# Variants of an antibody Fv against an actinomycete lipoyl-binding domain-containing protein

Target sequence: MADFVIRIPRVSVAVSEAELVELLVESGQHVEEGTPIYVVATEKAEQEVEAGASGTVQWTAAAGGTYDIGVQIGVITS

Starting Fv: VH: QVQLVQSGAEVKKPGASVKVSCKASGYTSTKYTMHWVRQAPGQGLEWMGRIYPSVNLTKYAPRLQDRVTMTRDTSTSTVYMELSSLRSEDTAVYYCARRDLIQLDKEYWGQGTTVTVSS VL: DVVMTQSPLSLPVTLGQPASISCKSSQSLLNTRGINMLNWFQQRPGQSPRRLIYEASKRSSGVPDRFSGSGSGTDFTLKISRVEAEDVGVYYCMQTFEYPYTFGQGTRLEIK

The target was a lipoyl-binding domain-containing protein from Actinomycetes. The site lay across several strands and their adjoining loops. It was rich in glutamate (target E19, E22, E43, E46, E48 and E50), with nonpolar residues such as target P9, V11, V21, L24, V39 and V49 among the charges. In the starting Fv, the heavy chain covered the stretch from target E19 to L24, the light chain lay near target R10, K44 and Q47, and both chains met at target E46.

Residues are numbered sequentially along each chain, not by an antibody scheme. Every structure and binding outcome here was computed, and nothing was measured.

1. Note re heavy-chain K31W: it greatly weakened predicted affinity relative to the starting Fv. The lysine, in CDR-H1, had formed a salt bridge with target E22, hydrogen-bonded to the backbone of target L23 and rested against target L24. With tryptophan, the complex could not be modelled reliably. A bulky neutral ring probably made a poor substitute for a flexible, charged side chain here, and the starting Fv remained the best design so far.

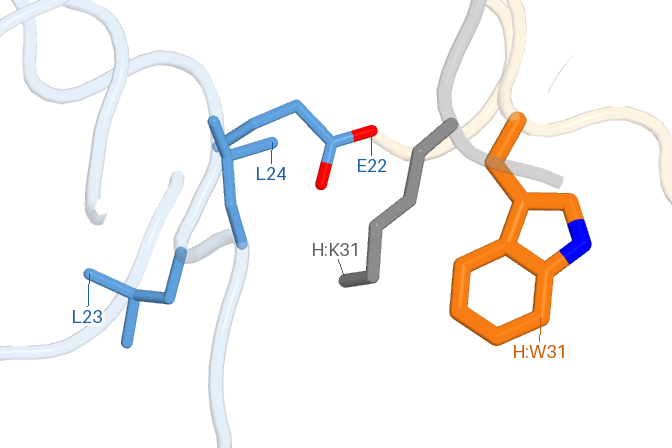
Heavy-chain K31W laid onto the earlier design's pose, with the old side chain in gray, the new one in orange and target E22, L23 and L24 in blue. Here and below, any dashes link polar atoms that lie close in one sampled model; the text goes by what most predictions agree on, which may be fewer bonds.

2. For the heavy-chain L57N variant, the predicted affinity improved sharply. The CDR-H2 leucine had lain against target E19 and V21. Asparagine kept the valine contact and added a hydrogen bond to the glutamate. The gain plausibly came from giving that carboxylate a polar partner in place of a nonpolar neighbour of similar size. The mutation was carried forward.

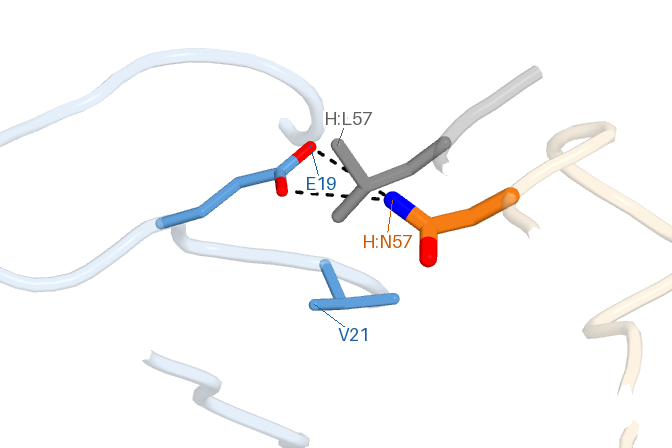
Heavy-chain L57N beside target E19 and V21.

3. With heavy-chain Y52W introduced, the modelled affinity fell far below that of the best design so far. This CDR-H2 tyrosine had packed against target V21, V39 and E46 while hydrogen-bonding to that glutamate. The variant gave no trustworthy binding pose. Tryptophan is larger and has no hydroxyl, so it likely could not reproduce the same pairing of shape and polar contact. Tyrosine was kept.

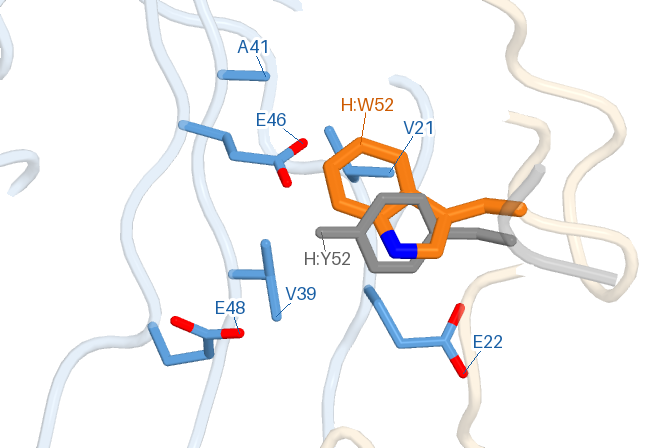
Heavy-chain Y52W among target V21, E22, V39, A41, E46 and E48.

4. Introducing light-chain R33G decreased the binder's predicted affinity. The arginine, in CDR-L1, had leaned on target Q47, whereas glycine made no lasting contact with the target. The lost packing was a likely cause, and glycine may also have loosened the loop. The mutation was dropped.

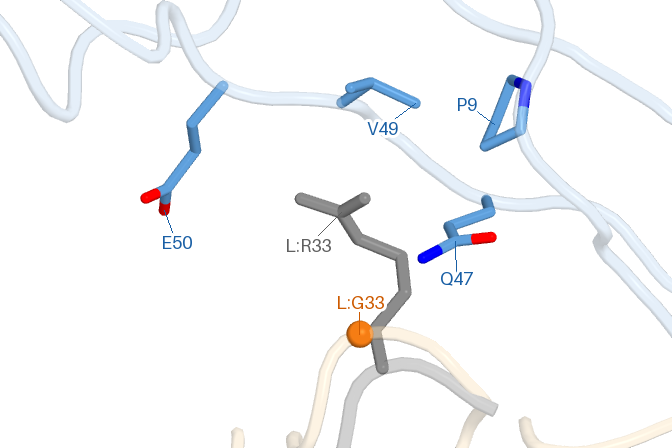
Light-chain R33G with target P9, Q47, V49 and E50.

5. Note re heavy-chain R50S: it severely weakened computed affinity. The CDR-H2 arginine had made a salt bridge with target E46, and with serine the Fv had no dependable placement on the target. Serine is short and uncharged, which suggested that the interface relied on a positive charge reaching this glutamate. Arginine stayed.

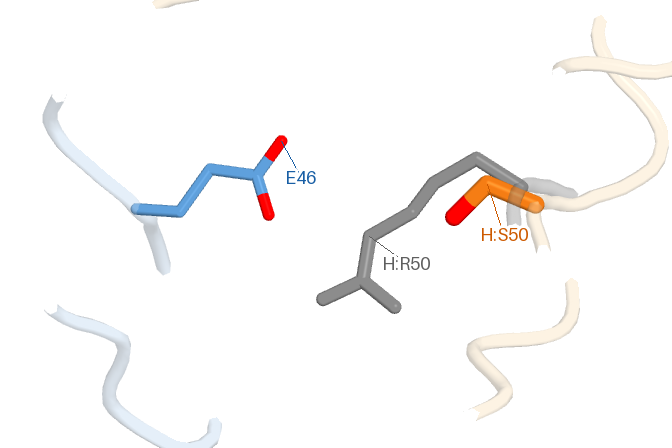
Heavy-chain R50S laid onto the earlier design's pose, with target E46.

6. For the light-chain Y99E variant, the predicted affinity declined steeply. The CDR-L3 tyrosine had lain along target E43, K44, A45 and E46, with a backbone-to-backbone hydrogen bond to target K44 and a further hydrogen bond to target E46. The variant's pose was too uncertain to read contacts from. Glutamate removed the ring and brought a negative charge to an already acidic patch, and either could have done the damage. It was not kept.

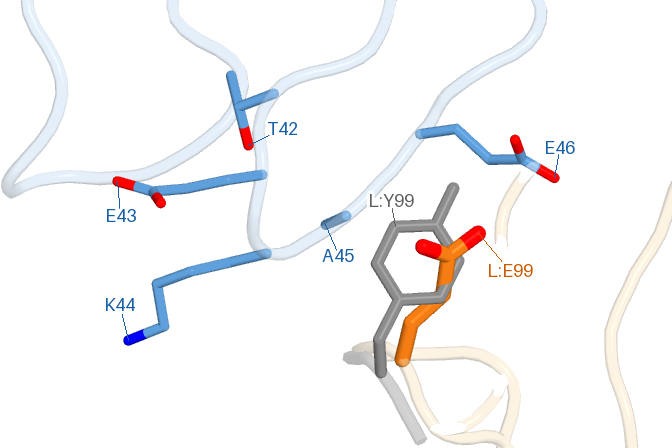
Light-chain Y99E laid onto the earlier design's pose, with target T42 through E46.

7. With light-chain Y99F introduced, the predicted affinity rose. Phenylalanine preserved the backbone hydrogen bond with target K44 and the packing on target K44, A45 and E46. It gave up the contact with target E43 and the hydrogen bond to target E46. Read alongside variant 6, this suggested that the ring was the useful part of the side chain. The hydroxyl may have been dispensable because target E46 had other polar partners. This variant, which also held heavy-chain L57N, became the best design so far.

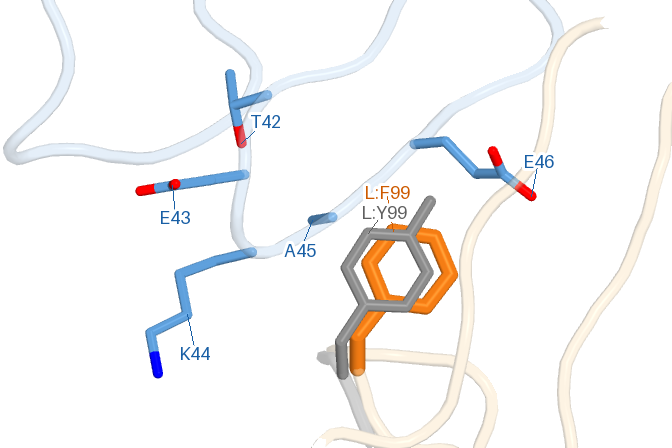
Light-chain Y99F alongside target T42 through E46.

8. Introducing heavy-chain I102L + light-chain E98D greatly decreased predicted affinity. In CDR-H3, the isoleucine had only grazed target L24 and P36, and leucine settled against target L24. In CDR-L3, aspartate kept the glutamate's contact with target K44 and added a salt bridge to it. Elsewhere, light-chain R33 lost its packing on target Q47. These mostly favorable-looking changes did not explain so large a drop, and neither mutation was tested alone. Both were discarded.

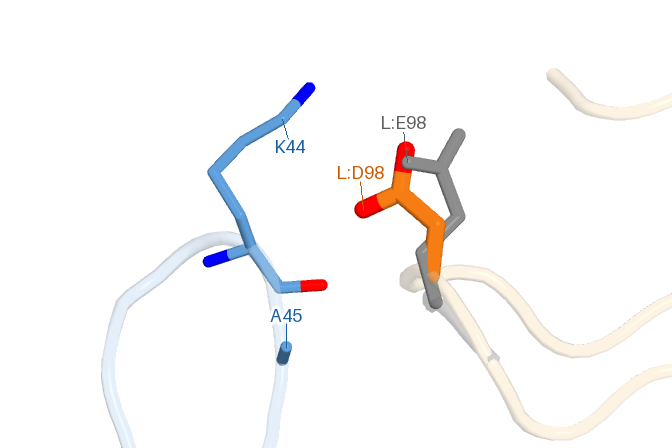
Light-chain E98D with target K44 and A45.

9. Note re heavy-chain R50W: it weakened modelled affinity by a wide margin. Tryptophan could not form the arginine's salt bridge with target E46, and no reliable complex emerged. A large neutral residue had now fared badly, as the small serine had, which pointed to the missing charge more than to side-chain volume. The best design so far was unchanged.

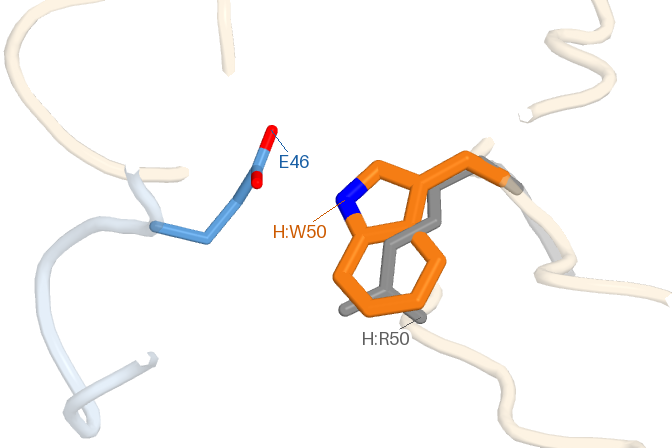
Heavy-chain R50W with target E46.

10. For the heavy-chain R50Y variant, the computed affinity declined heavily. Tyrosine did reach target E46, but only packed against it, and the Fv shifted on the target. Touching the glutamate was apparently no replacement for pairing with its charge, in line with the serine and tryptophan results. Arginine was again retained.

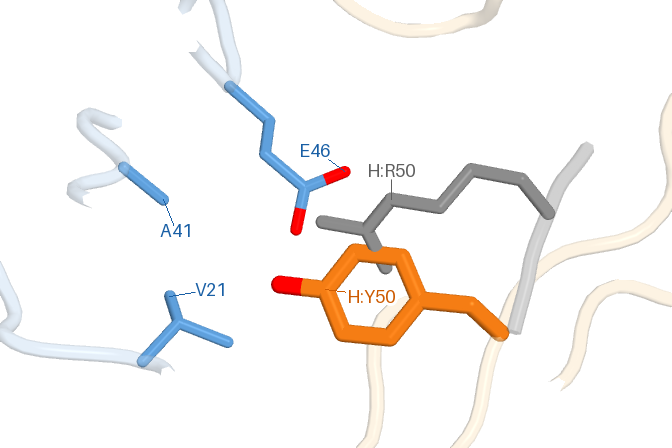
Heavy-chain R50Y with target V21, A41 and E46.

11. With heavy-chain V55Y + light-chain T32F introduced, the expected affinity fell. In CDR-H2, tyrosine kept the valine's contact with target E22 and extended to target A63. In CDR-L1, threonine had hydrogen-bonded to target Q47 and the backbone of target R10 and V11, whereas phenylalanine packed on target P9, V11 and Q47. Light-chain R33 also gained a salt bridge with target E50, and light-chain M37 came against target Q47. The lost hydrogen bonds may have outweighed these additions, though the effects of the two mutations could not be separated. Neither was kept.

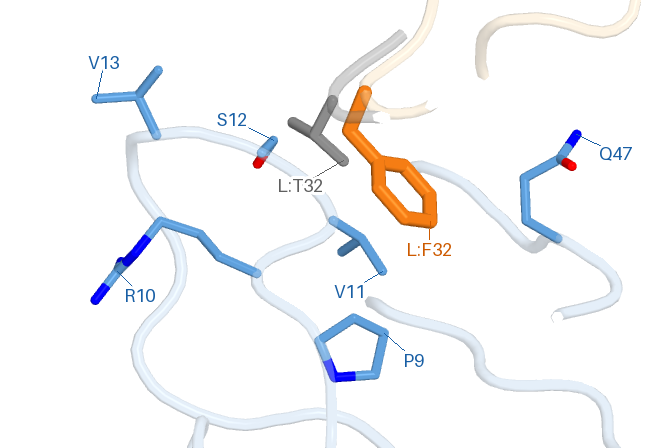
Light-chain T32F with target P9 through V13 and Q47.

12. Introducing heavy-chain K31G decreased the predicted affinity. Glycine only brushed target E22, so the lysine's salt bridge to that residue, its hydrogen bond to the target L23 backbone and its packing on target L24 were all gone. Together with variant 1, this suggested that the position suited a long, flexible, charged side chain better than either a gap or a large ring. Lysine stayed.

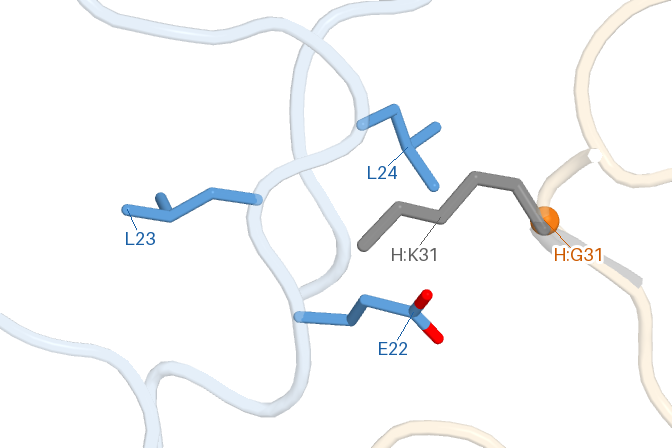
Heavy-chain K31G with target E22, L23 and L24.

13. Note re heavy-chain S54K: it left predicted affinity about as it was. The CDR-H2 serine had hydrogen-bonded to target E22, while lysine lay against that glutamate without forming a salt bridge. Heavy-chain K31 lost its own salt bridge to target E22 and its bond to the target L23 backbone, and heavy-chain I102 gained packing on target L24. The new packing and the extra positive charge near an acidic surface may have offset those losses. The mutation was not carried forward.

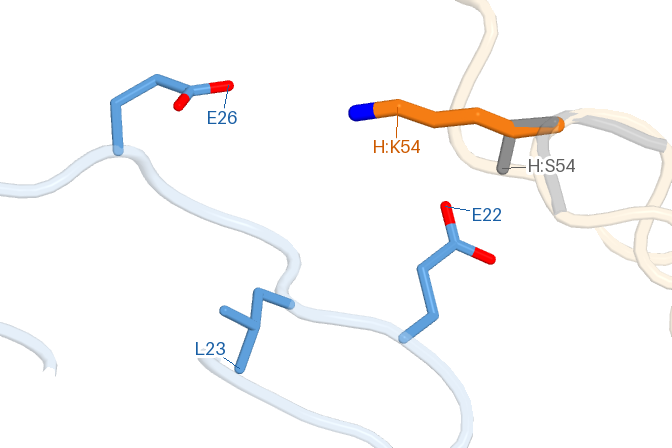
Heavy-chain S54K with target E22, L23 and E26.

14. For the heavy-chain L104Y variant, the modelled affinity declined sharply. The CDR-H3 leucine had sat against target P36, whereas tyrosine contacted target E48 and the binding pose moved. Heavy-chain V55 came away from target E22, and heavy-chain L101 from target E48. The larger ring probably could not fit without disturbing contacts elsewhere, and leucine was retained.

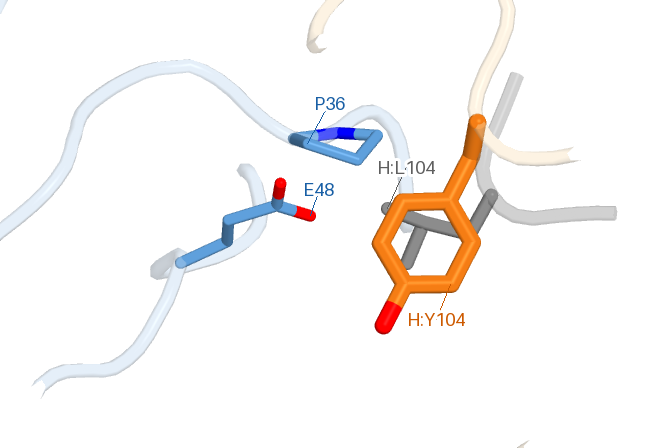
Heavy-chain L104Y with target P36 and E48.

15. With light-chain R33F + light-chain I35K introduced, the predicted affinity rose. Both positions lay in CDR-L1. The arginine had packed on target Q47 and hydrogen-bonded to the backbone of target E48, while phenylalanine covered target Q47 and the nonpolar target P9, V11 and V49. The isoleucine had made no consistent contact, while lysine formed a salt bridge with target E50. Elsewhere, heavy-chain L101 gained packing on target V39 and heavy-chain L104 on target E48, and light-chain N31 replaced light-chain T32 in hydrogen-bonding to target Q47. The pair plausibly worked by putting a ring on a hydrophobic patch and moving the positive charge next to a glutamate, though neither mutation could be credited alone. Both were kept.

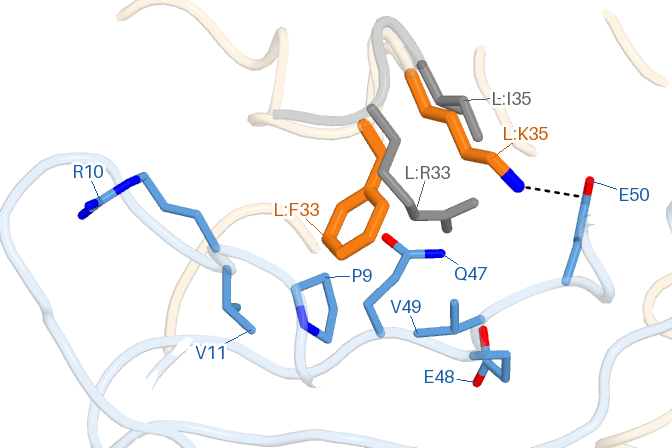
Light-chain R33F + light-chain I35K with target P9 through V11 and Q47 through E50.

The best design overall was variant 15, which carried heavy-chain L57N and light-chain R33F + I35K + Y99F. Its predicted affinity was far better than that of the starting Fv, and its interface was modelled with confidence.

Final Fv: VH: QVQLVQSGAEVKKPGASVKVSCKASGYTSTKYTMHWVRQAPGQGLEWMGRIYPSVNNTKYAPRLQDRVTMTRDTSTSTVYMELSSLRSEDTAVYYCARRDLIQLDKEYWGQGTTVTVSS VL: DVVMTQSPLSLPVTLGQPASISCKSSQSLLNTFGKNMLNWFQQRPGQSPRRLIYEASKRSSGVPDRFSGSGSGTDFTLKISRVEAEDVGVYYCMQTFEFPYTFGQGTRLEIK

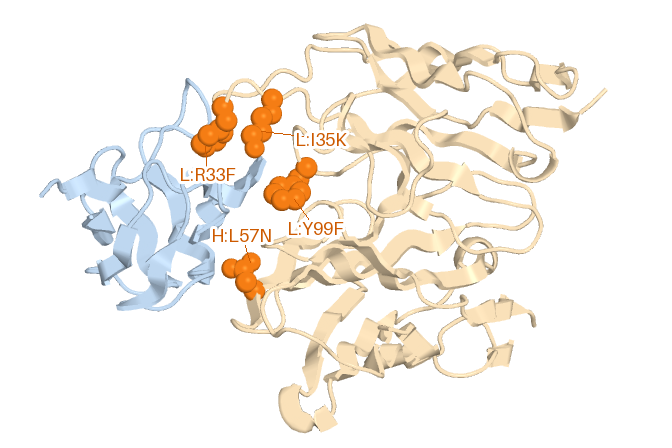
The whole final complex, with the target in pale blue, the binder in pale orange and the side chains that differ from the start as orange spheres.

Taken together, the predictions favored a binder that met the target's glutamates with positive charges or hydrogen-bond donors. Target E46 appeared central, held by heavy-chain R50, heavy-chain Y52 and light-chain Y101, and no tested replacement for the first two was tolerated. Around it, the favored residues were lysine at heavy-chain 31 for target E22 and asparagine at heavy-chain 57 for target E19. Heavy-chain 54 accepted either serine or lysine.

For packing, the predictions favored phenylalanine at light-chain 99 along target K44 to E46, and leucine at heavy-chain 104 by target P36. In CDR-L1, they favored light-chain F33 on the patch of target P9, V11 and V49 together with light-chain K35 at target E50, while light-chain T32 kept its hydrogen bonds to the target backbone.

The changes to avoid, by these predictions, were neutral residues at heavy-chain 50, larger rings at heavy-chain 31, 52 and 104, glycine at heavy-chain 31 or light-chain 33, and an acidic residue at light-chain 99. Added contacts alone were a poor guide, since variants that gained packing and even a salt bridge could still fall in predicted affinity.